# Fitting a helical minibinder to a HIRAN protein

This site on a HIRAN protein from Desulfonatronovibrionaceae mixes oily side chains with charged groups and exposed backbone. A binder has to cover the greasy parts while compensating any polar group that it cuts off from water. Here a 77-residue minibinder meets that problem with two helices.

Target sequence: MQRRGFISMLGAYFGALVFGGKLPEAKARVIPKPVSLFQCHVAGFPYYQGPKIFSDLQSGQKLKLLREPNNPYDSKAIAVFTSNGHKLGYVPRTHNPLPADLMDNGHKLTASLSSVSPDMGEYSCLEMGVFVVSGGWQVL

Starting binder: MSPAEKQNAQALELARIVLDLLRKNIKKVTTEKAKENFRDHLKLVADILKFLKKQGAVSEEYKEHVKTFKEIKEEFQ

Backbone model:
Amino acid sequence: MQRRGFISMLGAYFGALVFGGKLPEAKARVIPKPVSLFQCHVAGFPYYQGPKIFSDLQSGQKLKLLREPNNPYDSKAIAVFTSNGHKLGYVPRTHNPLPADLMDNGHKLTASLSSVSPDMGEYSCLEMGVFVVSGGWQVL
Amino acid sequence: MSPAEKQNAQALELARIVLDLLRKNIKKVTTEKAKENFRDHLKLVADILKFLKKQGAVSEEYKEHVKTFKEIKEEFQ
């Protein structure tokens, strides 16, 4: 059961090229629409850099995912980082088969902290949503 | 529900969401950039469906998604 669907339109970005004597072509408005895969905890959180920066972690914060196909303990491993490069842990083994397969097929994935709960114990204090990042369509 | 069954249900829901987006937008895709994004979503659905087949998750919903995917792919050319 998904806690929250993430089907919101991000703000449109519009750029124009001005060229002497020509009407500039209207820029295609690409609206990235991350598609939610699932929510899960961040596995291994106590063993990485998260505890030292815990007070800086916020719900809604963007996270980066790094595929580790050569991880000797799990060939489906996906590491989780803050945007500033602090390692928070991994996507749990129970959740990583689909996202690992998608990343290996060239799809871009990201994550977002959905909750930061210090009273949930050190193994479950971070929940994240995992998303497939895709381009939007031009809306005319 | 087992972790695998939960992930398969999530993959099925993801495929449905993306297929709905594709059908909703197929007539509005006019630029080369938008066509490229459409192809990327087609590939995403294809890869989700391949994952589900590998999992043995070949339900009636899976079969309907495959049918819808083929229809959209043919219309898009």

All structures and outcomes here are computed predictions, untested by experiment. Each round mutates the parent sequence, meaning the best design so far, and is judged against it.

## Round 1: I17L+F38H+K43S

What happens with I17L in the binder's first helix and F38H and K43S in its second? The variant is predicted to bind worse. Binder K43 hydrogen-bonds to the backbone of target N105 and rests against target H107, whereas the short serine only grazes H107. Binder positions 17 and 38 make little contact before or after, so the lost reach at 43 is a plausible, though unisolated, cause.

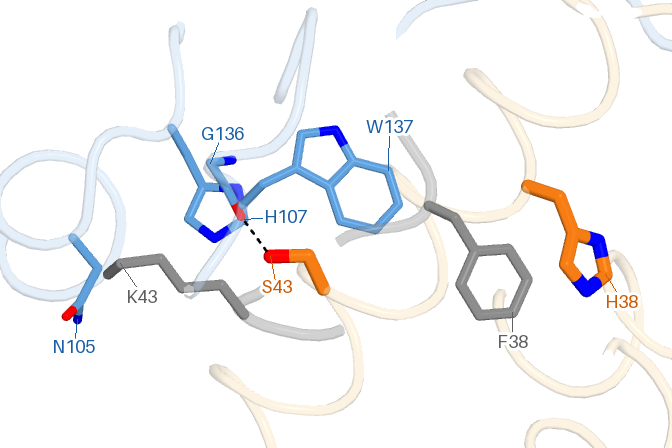
K43S and F38H, with old side chains in gray, new ones in orange, and target N105, H107, G136 and W137 in blue. Throughout, dashed lines are the polar contacts of just the one model drawn; the discussion ignores those that don't recur across predictions.

## Round 2: D47E+F51Y

How does helix 2 respond to a longer acid at 47 and an added hydroxyl at 51? The modelled interface deteriorates sharply. In the parent sequence, D47 hydrogen-bonds to target H107, and F51 lies against target P97, L98 and D101. The variant cannot be placed reliably, leaving its contacts unknown and either mutation potentially responsible.

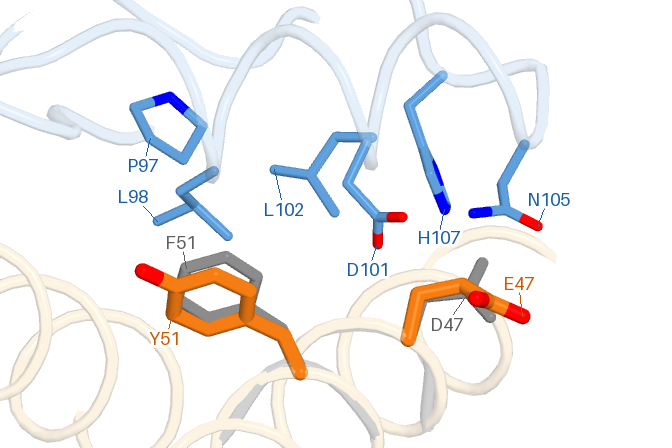
D47E+F51Y laid onto the earlier design's pose, beside target P97, L98, D101, N105 and H107.

## Round 3: K43R+D47L

What about arginine at binder position 43 with leucine at 47? This pair is predicted to weaken binding greatly. Both original residues make hydrogen bonds around target N105 and H107, and the variant has no dependable binding arrangement. Arginine can still donate such bonds, while a leucine side chain cannot form any.

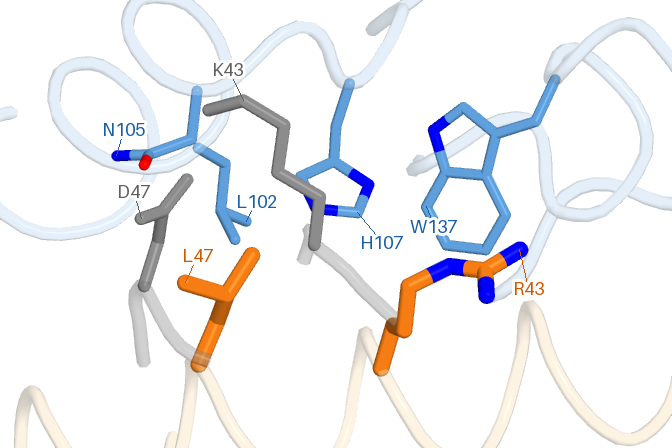
K43R+D47L near target L102, N105, H107 and W137.

## Round 4: K43R

What does K43R do alone? Predicted binding is about the same, and the parent sequence stays. Like lysine, arginine bonds to the backbone of target N105 and leans on H107. This points to D47L, alone or in combination, as the trouble in round 3.

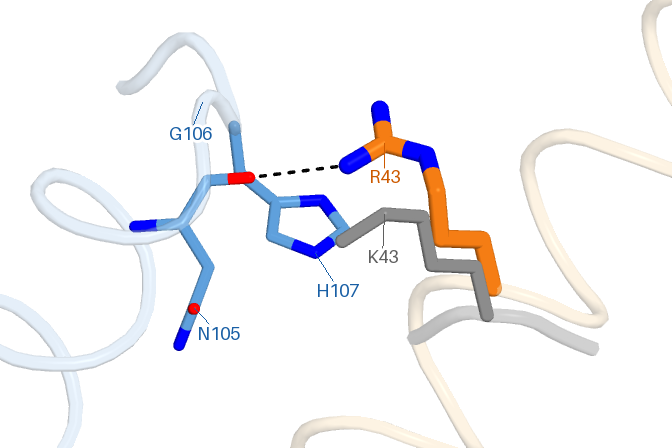
K43R beside target N105, G106 and H107.

## Round 5: F51I

What if the binder's ring at 51 becomes a branched isoleucine? The design is predicted to bind far worse. Isoleucine touches target L98, D101 and L102 but gives up P97, and binder K43, L44 and D47 lose packing too. Aromatic faces often sit well against proline, so oiliness alone may be insufficient here.

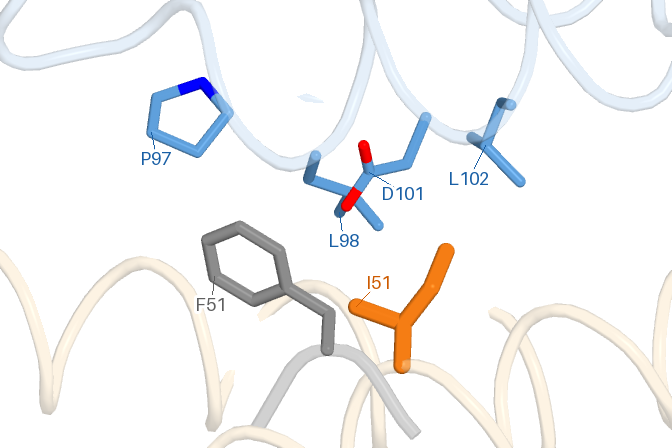
F51I among target P97, L98, D101 and L102.

## Round 6: Q10I

How does isoleucine fare in place of glutamine at position 10 of helix 1? It is predicted to strengthen binding greatly. The glutamine meets only target F38, while isoleucine nestles against target L37, F38 and L98. Nearby, binder Q7 gains contact with target H95, and binder A11 with L98, although helix 2 loses some packing. A nonpolar side chain probably suits this oily patch better than an amide does. Q10I enters the parent sequence.

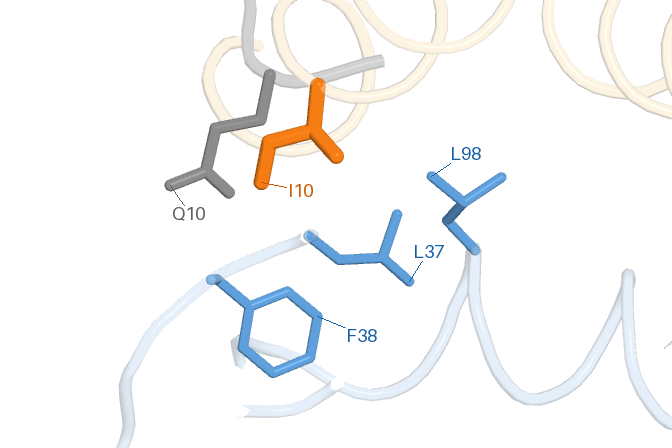
Q10I with target L37, F38 and L98.

## Round 7: L14Y+K43L

What follows from tyrosine at binder position 14 and leucine at 43? The modelled interface deteriorates. In helix 1, residue 14 keeps target L37 but trades V35 for V132, while in helix 2 leucine forfeits the bond to target N105. The binder shifts, and its I10 loses target L98. Either the added bulk or the missing bond could be responsible.

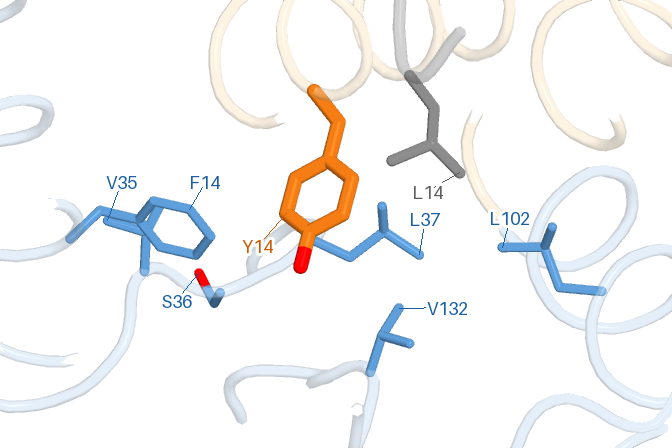
L14Y near target V35, L37, L102 and V132.

## Round 8: Q7L

Does it matter if Q7 in helix 1 becomes leucine? Yes, the variant is predicted to bind far worse. The glutamine hydrogen-bonds to the backbone of target H95 and L98 and lies against H95 and P97. With leucine, no trustworthy placement emerges, suggesting that the amide helps locate this end of the helix.

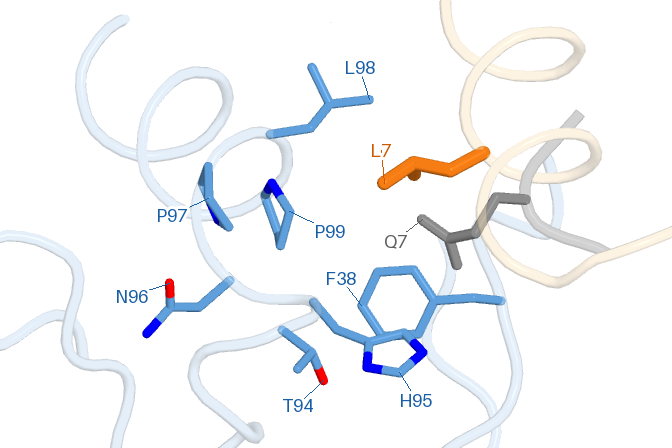
Q7L beside target F38 and the stretch from T94 to P99.

## Round 9: L21F+K28H+D47A

What comes of combining L21F in helix 1, K28H in the loop and D47A in helix 2? Binding is predicted to weaken severely, and the binder's position becomes uncertain. In the parent sequence, L21 touches target W137 and K28 only brushes target L140. Alanine cannot keep D47's hydrogen bond to target H107, which echoes round 3, but the other mutations may contribute.

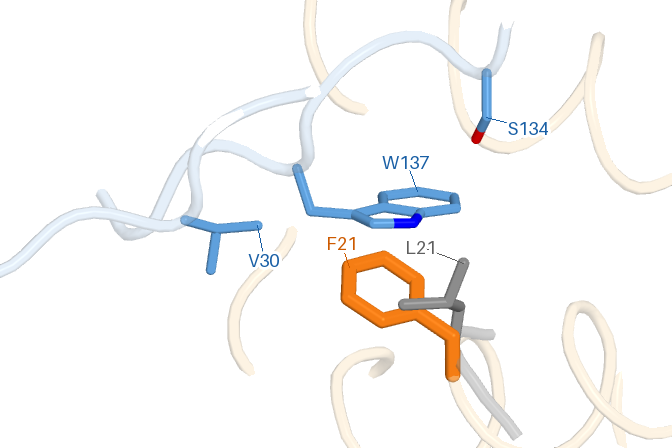
L21F laid onto the earlier design's pose, with target V30, S134 and W137.

## Round 10: L22F+N25M+K28M

How do phenylalanine at 22 and methionines at 25 and 28 affect the end of helix 1 and the loop? The modelled interface deteriorates greatly. Binder residues 22 and 25 still meet target W137, and 28 still skims target L140. The binder moves, but these contacts do not explain the loss.

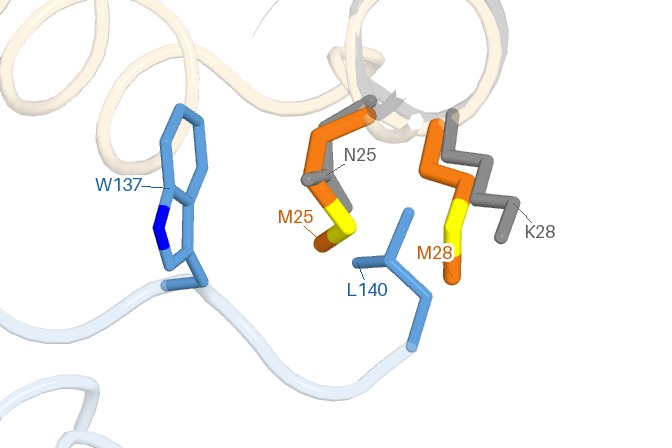
N25M and K28M near target W137 and L140, with the old binder laid onto the new pose.

## Round 11: K28F

And phenylalanine alone at loop position 28? This design is predicted to bind much worse. The ring makes only glancing contact with target V139 and L140, while the binder shifts and its L21 leaves target W137. The new hydrophobic group apparently finds little to bury itself against.

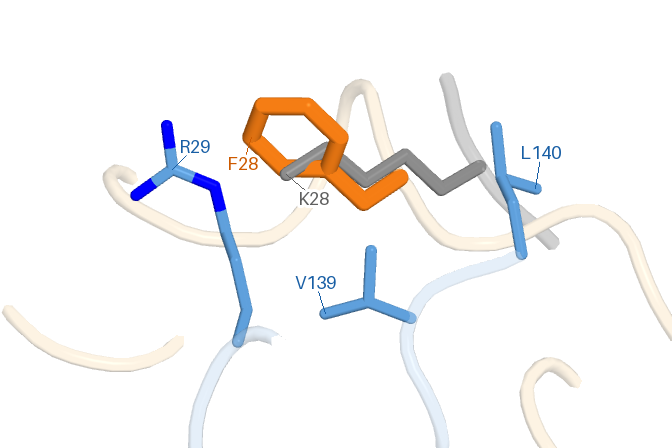
K28F with target R29, V139 and L140.

## Round 12: D40N+F51L

What do asparagine at 40 and leucine at 51 do in helix 2? They are predicted to weaken binding substantially, with no reliable docking position. Binder D40 has no consistent partner, whereas F51 covers target P97, L98 and D101. Given round 5, loss of the ring is the likelier cause.

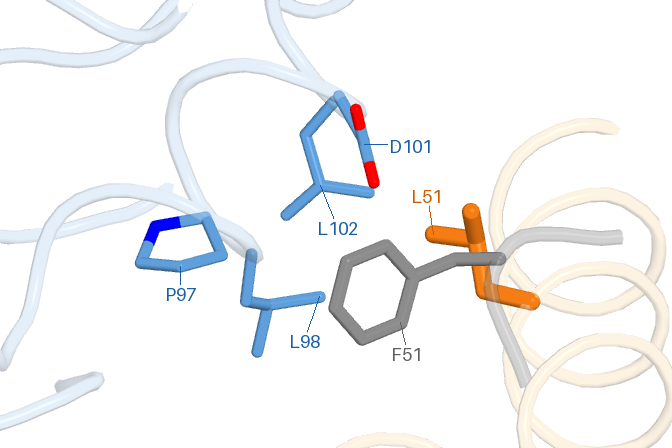
F51L beside target P97, L98, D101 and L102.

## Round 13: H41Q+F51W

How does helix 2 fare with glutamine at 41 and tryptophan at 51? The modelled interface improves. Binder H41 hydrogen-bonds to target S134, while glutamine bonds to the backbone of G135 and stays against W137. Tryptophan keeps the phenylalanine's partners, target P97, L98 and D101, with a broader ring. Either change could supply the gain, and both join the parent sequence.

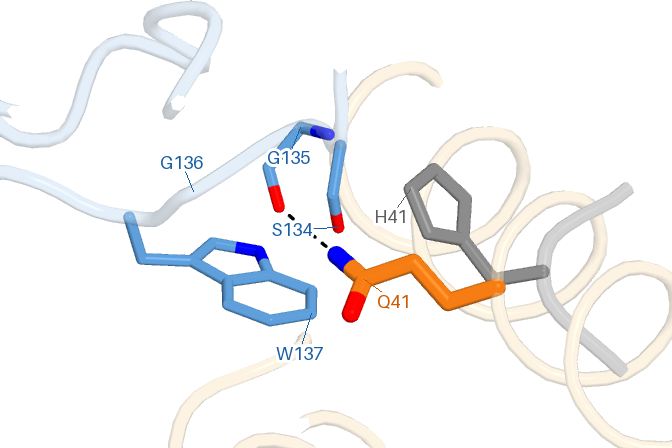
H41Q with target S134, G135, G136 and W137.

## Round 14: K33H+F38Y+D47N

What is the effect of K33H, F38Y and D47N, all in the binder's helix 2? Predicted binding is essentially unchanged, so none is kept. Histidine settles against target V30 and tyrosine stays on target W137, while binder K43 loses its backbone bond. Asparagine preserves the hydrogen bond to target H107, hinting that size and polarity matter more than charge at 47.

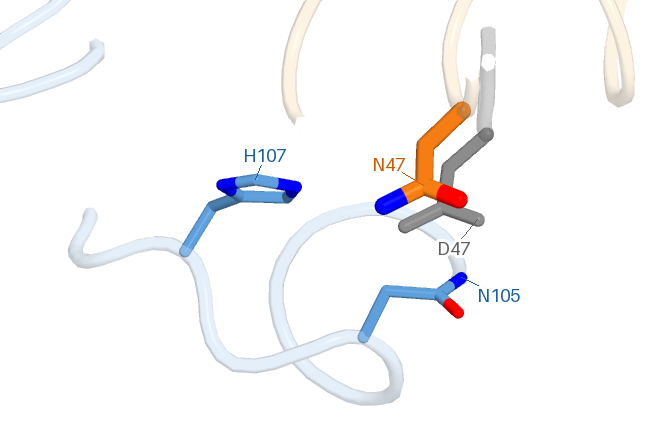
D47N next to target N105 and H107.

## Round 15: I10N+Q41H

What if binder position 10 becomes asparagine and 41 returns to histidine? The result is predicted to bind far worse. Asparagine loses isoleucine's hold on target L37, F38 and L98, and binder A11 and I17 lose contacts too. Histidine still bonds to the backbone of target G135. The vacated oily patch is the likelier explanation, although the reversal at 41 may add to it.

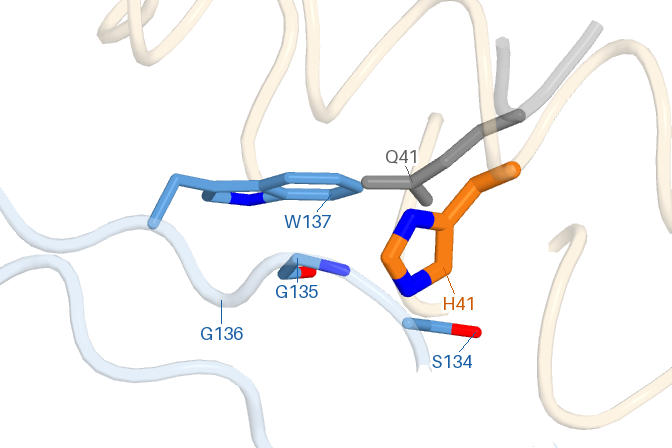
Q41H beside target S134, G135, G136 and W137.

## Round 16: L21E+K33E+A34T

How do glutamates at binder positions 21 and 33 work alongside threonine at 34? Together they are predicted to strengthen binding. All three old residues hardly reach the target. Now E21 in helix 1 forms a salt bridge with target K33. In helix 2, E33 pairs with target R29 and bonds to the backbone of V30, while T34 touches target A28 and W137. Complementary charge plausibly helps, though no mutation is tested alone. All three are carried forward.

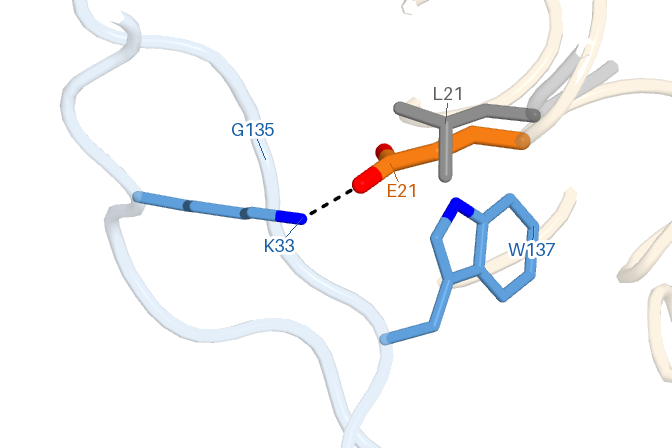
L21E with target K33, G135 and W137.

## The resulting design

The best design overall carries Q10I+L21E+K33E+A34T+H41Q+F51W. It is predicted to bind far better than the start, with a confidently modelled interface.

Final sequence: MSPAEKQNAIALELARIVLDELRKNIKKVTTEETKENFRDQLKLVADILKWLKKQGAVSEEYKEHVKTFKEIKEEFQ

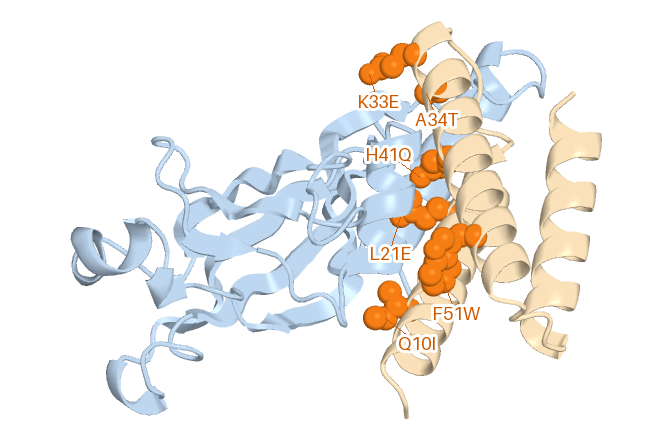
The whole final complex, with the target in pale blue, the binder in pale orange and side chains that differ from the start as orange spheres.

## What this target wants from a binder

The predictions favor hydrophobic cover around target L37, F38, P97 and L98, supplied by isoleucine at binder position 10 and phenylalanine or tryptophan at 51. Polar residues at 10 and aliphatic ones at 51 fare poorly. Not every ring is necessarily suitable, since tyrosine at 51 appears only in an unfavorable pair.

Beside that patch, the models favor hydrogen bonds: binder Q7, Q41 and a lysine or arginine at 43 reach the target's backbone, while aspartate or asparagine at 47 meets target H107. Acids at binder positions 21 and 33, facing target K33 and R29, are favored as a group with T34.

The predictions argue against adding grease indiscriminately. Every variant with a nonpolar side chain at binder position 7, 28, 43 or 47 is predicted to bind worse, with the clearest evidence at 7 and 28, where such changes are tested alone.